# Side-Chain Substitutions in a Minibinder for a Bacterial Tyrosine Phosphatase

The target was a protein-tyrosine-phosphatase from Pseudomonadota, or possibly one domain of it. The binding site consisted of a leucine-rich helical face, bordered by charged residues and flanked by loops.

Target sequence: MSTYSILLVCTDNLCRSPTAEEVLRQKAIQHGLTDQVRVASAATHDFNTGEPVDFHAQKHAMRRGYDLSGLRARLLHADDFERFDLILAMEESNLLLLRLSCPQKYHDKLHYFTQYCSDPASQDVPDPFYGQPQDFEHVLDVIEDGCEGVLIAVNEEIDHDD

Starting minibinder, 70 residues: MTNAEFMEMKKQELKAEFPNFPESEIKEIIREFLETLKRKGISEPPRFQAIAAEFVYGMLVAPRINIAAQ

A model of the two together, with the target as the first chain:
Amino acid sequence: MSTYSILLVCTDNLCRSPTAEEVLRQKAIQHGLTDQVRVASAATHDFNTGEPVDFHAQKHAMRRGYDLSGLRARLLHADDFERFDLILAMEESNLLLLRLSCPQKYHDKLHYFTQYCSDPASQDVPDPFYGQPQDFEHVLDVIEDGCEGVLIAVNEEIDHDD
Amino acid sequence: MTNAEFMEMKKQELKAEFPNFPESEIKEIIREFLETLKRKGISEPPRFQAIAAEFVYGMLVAPRINIAAQ
């Protein structure tokens, strides 16, 4: 059974990308794509490898039904560029670092996450780490919007045998 | 230290650490990064230099994960 694999990438893998991973996973279930879509997340920096998701990010996500408690931060791995079909950067600096690490033949896999949002006013998903509660809620709004757009686009890419 | 002097220092650190990495690719990535800071209006040396230091550290990390990069 072939699957379509999606990697979400941010600087630390503590707030934005693990939230997007679980939101996307749950939306894939809601779209009936559980067996057809796989999701993961990773960091561009090695500061937090092995750490749990930021507590405030976990709290805000849980209020919306997203359980991030089992996720652990990890650094990008060279194999990721082959293993994933779509690699989504949460901000511009993440995309630049992905281009530096990624073999040229896989550069078509690299995209900004927010290009899938219904209102892409910015290429960045803002980092809520030092922010207020409303910053975490705003990030969740952006992530939910973008994940819906991702699944619509991916559903068009998946081979649907009728 | 000026932002220009800071960035030149960081470029020299990258060249010293990765002498075989294509210098033109490093320069282009840094150029694009600096354009993003300009678009965001980030110019005050403490803030600029903190953000740039974090980014350049990411560029140092990339080769350690970059077994497949050419």

All structures and binding outcomes described here came from computational prediction, and none was measured.

In the starting design, binder F21, F55 and M59 covered a hydrophobic patch formed by target L96, L97 and L100. Binder helix 2 supplied salt bridges, from E32 to target R99, from R39 to target E92 and from K40 to target D124. In binder helix 3, E54, Y57 and G58 lay against the target loop running from H45 to F47. Each mutant was built from, and compared with, the best design so far, called the incumbent.

## Helix 2 and the charged border

The substitution T36V, in binder helix 2, outperformed the starting design in silico. Both threonine and valine rested against target E92, while elsewhere binder N66 gained a hydrogen bond to the backbone of target S101. Valine replaces threonine's hydroxyl with a methyl group, which may have better suited the aliphatic stem of the glutamate. This mutant became the incumbent.

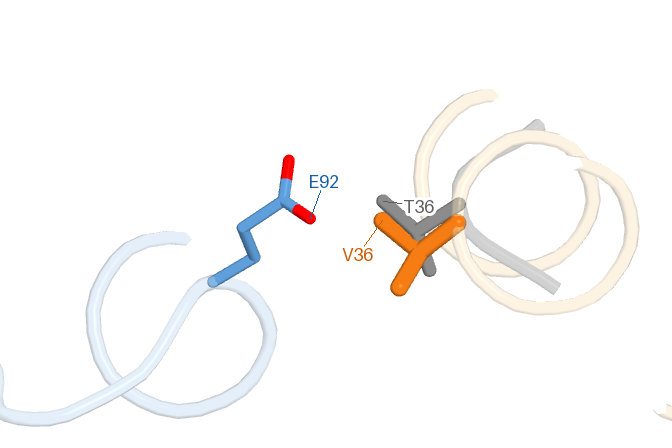
T36V beside target E92, with the old side chain in gray, the new one in orange and the target in blue. Only one of the repeated predictions is pictured each time, with dashes for its possible hydrogen bonds; only those that persist from model to model count as bonds in the text.

One turn earlier in the helix, E32V underperformed by a wide margin. The glutamate had lain against target L96 and formed a salt bridge with target R99. Valine is short and uncharged, and the mutant could not be placed reliably on the target, plausibly because that ion pair was gone.

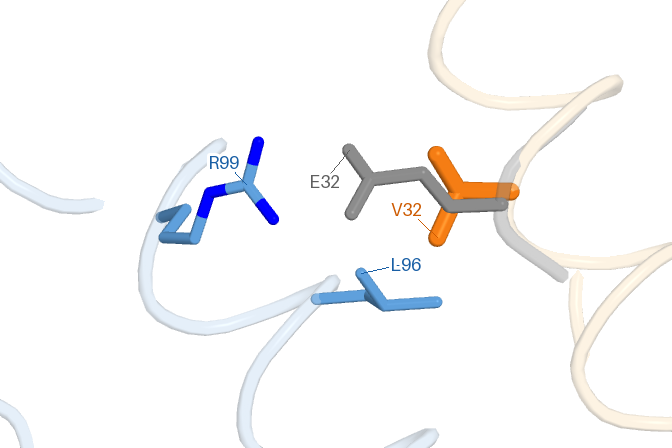
E32V overlaid on the incumbent's pose, with target L96 and R99.

## The two helices and the leucine-rich face

I65W, in binder helix 3, underperformed the incumbent. Isoleucine had touched target L76, H77 and A78. Tryptophan reached more widely, to target T44, L75, L76, F81, L97, L98 and S101, and its backbone hydrogen-bonded to that of target A78. Binder A62 and N66 made new contacts but lost their packing against target L100 and S101, respectively. The bulky ring may have won its contacts at the expense of its neighbours' fit.

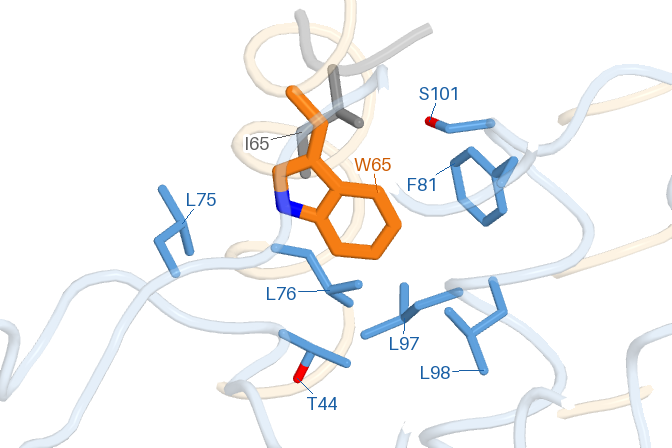
I65W among target T44, L75, L76, F81, L97, L98 and S101.

A mutant combining R39K and K40H in helix 2 with A62W in helix 3 greatly underperformed, yielding no dependable model of the complex. R39 and K40 had paired with target E92 and D124, and A62 had sat against target L100 and S101. Weakened salt bridges or crowding by tryptophan could have been responsible, but the effects were not separated.

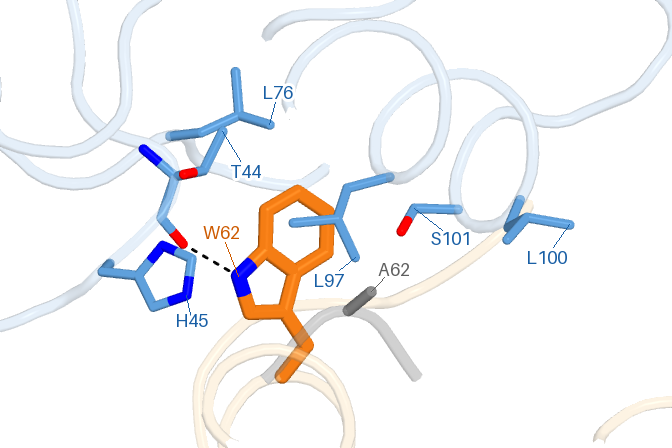
A62W with target T44, H45, L76, L97, L100 and S101.

E25D, I29R and V36I, made together in helix 2, also underperformed severely. In the incumbent, E25 grazed target L100, I29 met target L96 and V36 met target E92, whereas the mutant's position was uncertain. An arginine beside the leucine patch and the positive target R99 was a reasonable suspect, although it was never tested alone.

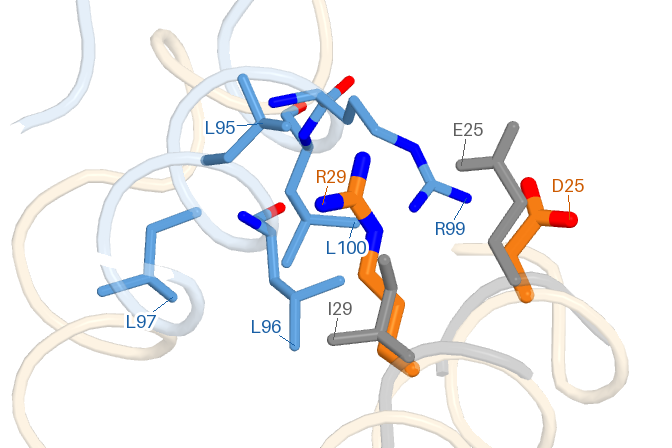
I29R and E25D superimposed on the incumbent's pose, near target L96, R99 and L100.

Combining I29A in helix 2 with F55M and I65L in helix 3 gave a mutant that underperformed heavily and had no well-defined docking. I29 had contacted target L96, F55 had spanned target S93, L96 and L97, and I65 had lain along target L76 to A78. All the replacements were nonpolar, suggesting that size and shape mattered at one or more of these positions.

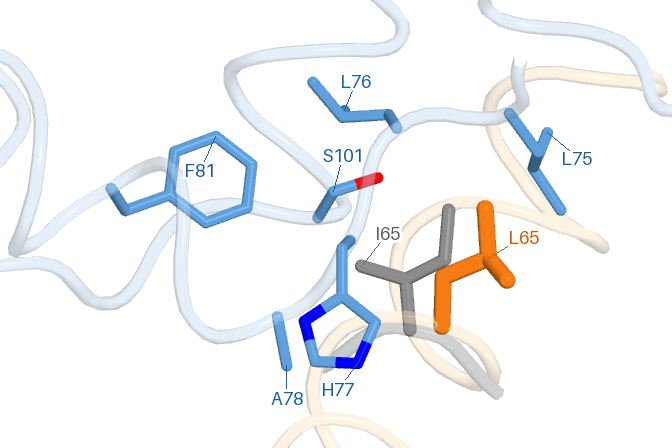
I65L overlaid on the incumbent's pose, near target L76, H77, A78 and F81.

The charge reversal E32K, in helix 2, strongly underperformed in silico. No credible arrangement replaced the one in which glutamate had met target L96 and R99. Lysine has the length to reach the leucine, but it would be expected to repel the arginine.

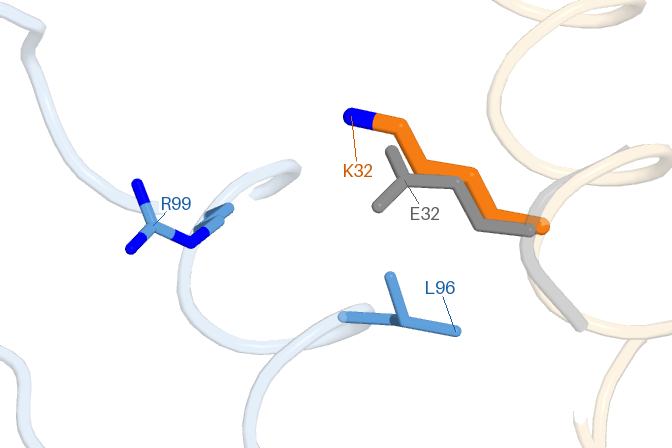
E32K beside target L96 and R99.

I65V, in helix 3, performed about level with the incumbent, which was retained. The smaller side chain touched target P103, and binder P63 took over the contacts with target L76, H77 and A78. Binder V61 lost target L75, A62 lost target L100, and N66 lost its hydrogen bond to target S101. The gains and losses apparently balanced.

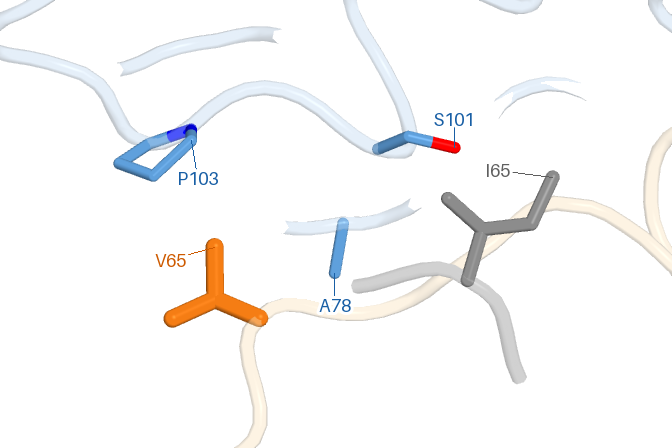
I65V with target A78, S101 and P103, the incumbent overlaid on the mutant's pose.

With F33N in helix 2, the design underperformed markedly and could not be docked with confidence. The phenylalanine had only brushed target L96, so its target contacts did not explain the result. It may have supported the binder's own hydrophobic core, a role that polar asparagine would fill poorly.

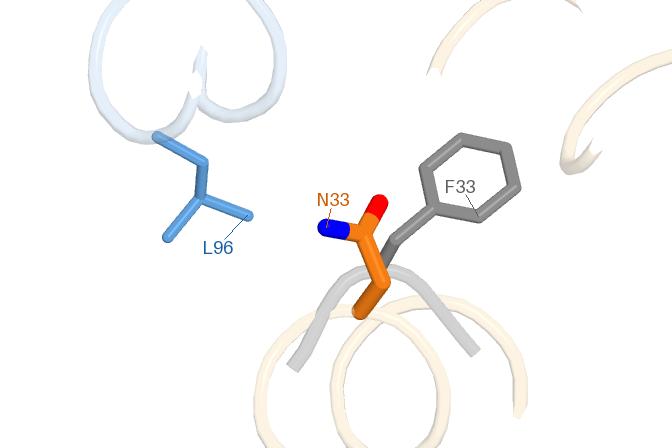
F33N near target L96.

## The C-terminal end of helix 3

A69E roughly matched the incumbent and was not carried forward. Alanine had touched target A78, whereas glutamate found no lasting partner. Binder I29 gained contact with target L100, and I65 lost contact with target L76. A charge was probably tolerated here because it could remain in solvent.

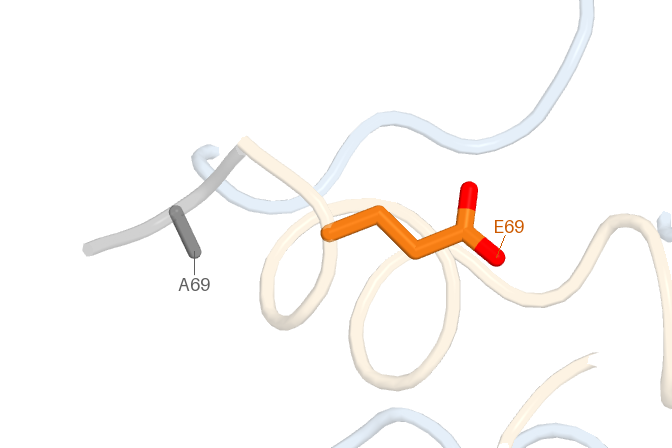
A69E, with the incumbent overlaid on the mutant's pose and no target residue near enough to draw.

I65N neither outperformed nor underperformed appreciably, and isoleucine stayed. Asparagine made no persistent target contact. As with valine, binder P63 moved onto target L76, H77 and A78, while binder V61, A62 and N66 gave up the same interactions as before. This alternative packing may explain why these smaller residues were accepted more readily than tryptophan.

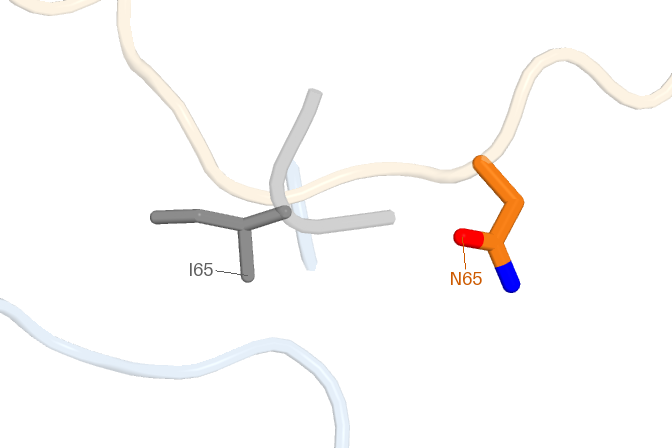
I65N, with the incumbent superimposed on the mutant's pose and no target residue within drawing range.

## The central face and its flanking loops

E32F, in helix 2, underperformed sharply and left the binding geometry unresolved. An aromatic ring could in principle cover target L96, but it could not reproduce the salt bridge to target R99. Valine, lysine and phenylalanine had thus fared alike, pointing to the missing negative charge as the likely common cause.

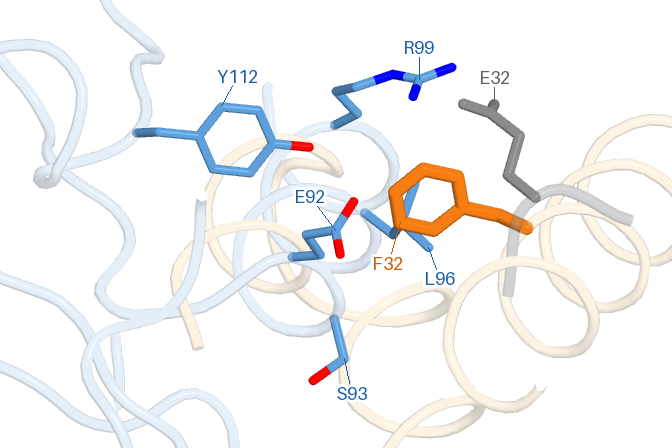
E32F overlaid on the incumbent's pose, with target E92, S93, L96, R99 and Y112.

The helix 3 substitutions E54L, V61I and A69S together underperformed by a large margin. E54 had made a backbone hydrogen bond with target H45, V61 had touched target L75, and A69 had touched target A78. Without a trustworthy structure of the mutant or separate tests, the loss could not be assigned to any one change.

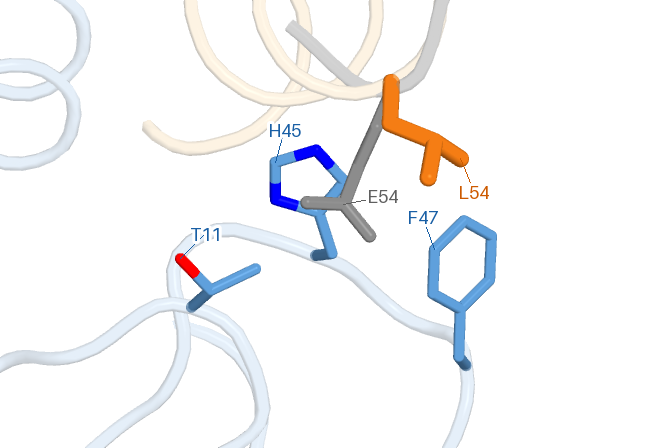
E54L superimposed on the incumbent's pose, with target T11, H45 and F47.

A mutant carrying R39H in helix 2 with A62N and I65Y in helix 3 greatly underperformed, and its placement was unreliable. Mostly neutral histidine would weaken the salt bridge to target E92. Asparagine added polar bulk beside target L100 and S101, and tyrosine brought a large ring toward target L76 to A78. Any of these might have contributed.

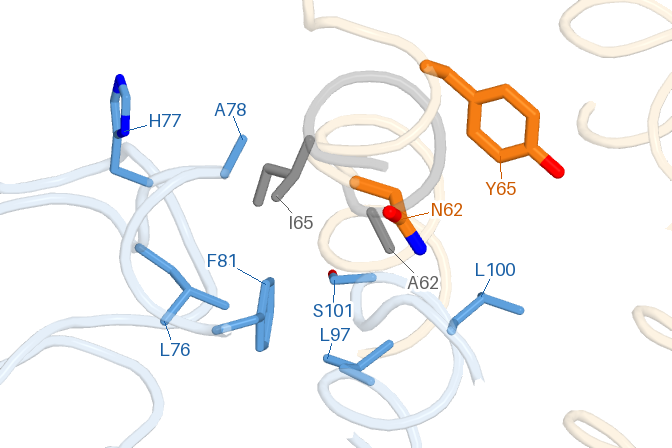
I65Y and A62N overlaid on the incumbent's pose, near target L76, A78, F81, L100 and S101.

G58P, within helix 3, underperformed severely in silico. Glycine had formed a backbone hydrogen bond with target H45, but no convincing complex emerged with proline. Proline lacks an amide hydrogen and adds a rigid ring, so it probably distorted the helix or obstructed its close approach to the target loop.

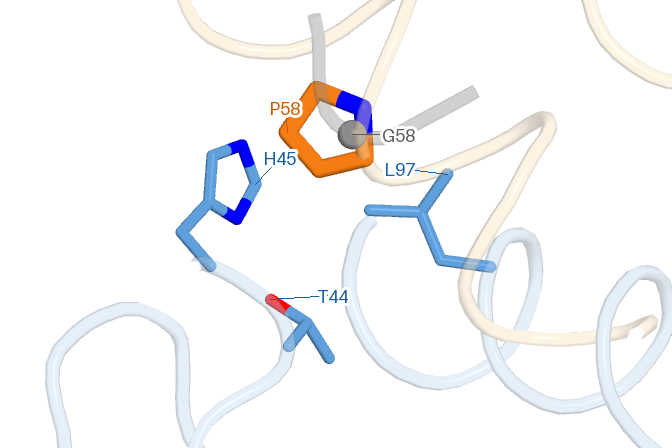
G58P superimposed on the incumbent's pose, with target T44, H45 and L97.

A mutant carrying V36M in helix 2 with V61I and N66R in helix 3 greatly outperformed the incumbent in silico and replaced it. M36 kept the contact with target E92 and extended to target S93, while I61 stayed against target L75. N66 had engaged only target S101. The longer R66 hydrogen-bonded to the backbone of target R99, L100 and C102, made a main-chain hydrogen bond with target S101, and lay along target S101 to P103. Elsewhere, binder E25 gained a hydrogen bond to target Q104, I29 met target R99, and P63 met target L100.

Arginine suits the exposed carbonyls at the end of a helix, making R66 an attractive explanation, but no mutant isolated its effect. V61I had also appeared in a heavily underperforming combination, illustrating how little a group's outcome reveals about one member.

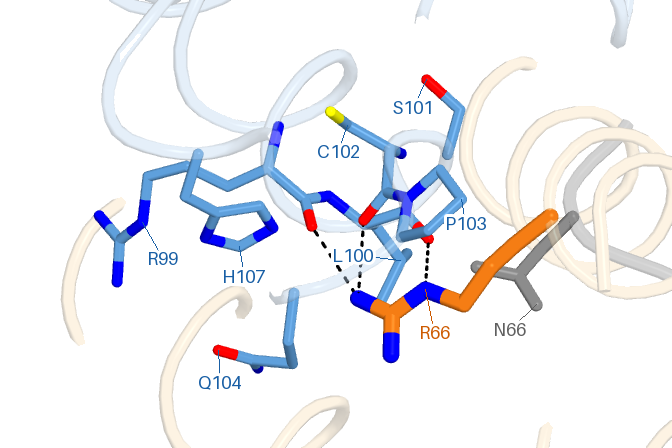
N66R with target R99, L100, S101, C102, P103, Q104 and H107.

## The interface as a whole

The best design overall differed from the start by T36M, V61I and N66R. It far outperformed the starting design in silico, and its interface was predicted with confidence.

Final sequence: MTNAEFMEMKKQELKAEFPNFPESEIKEIIREFLEMLKRKGISEPPRFQAIAAEFVYGMLIAPRIRIAAQ

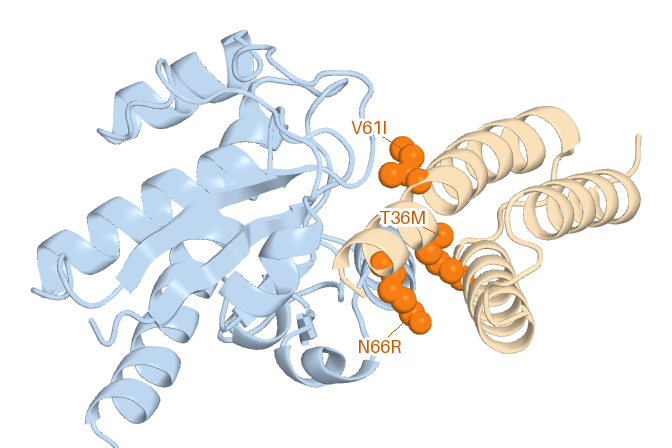
The final complex, with the target in pale blue, the binder in pale orange and the side chains changed from the start as orange spheres.

The predictions favored a binder that covered target L96, L97 and L100 with hydrophobic side chains, here F21, I29, F55 and M59, and met the border with complementary charges. The clearest preference was for glutamate at binder position 32, opposite target R99. Binder R39 and K40 paired with target E92 and D124, although they were changed only in combinations. Along the loop containing target H45, the models kept the untested aromatic Y57 in contact and favored glycine over proline at binder position 58. The best design also combined nonpolar M36 and I61 with a small A62 and a long hydrogen-bond donor, R66.

The predictions disfavored removing the charge at binder position 32, replacing F33 with a small polar residue, introducing proline at 58 and placing tryptophan at 65. They allowed the most freedom near the binder's C terminus, where position 65 accepted valine or asparagine and position 69 accepted glutamate.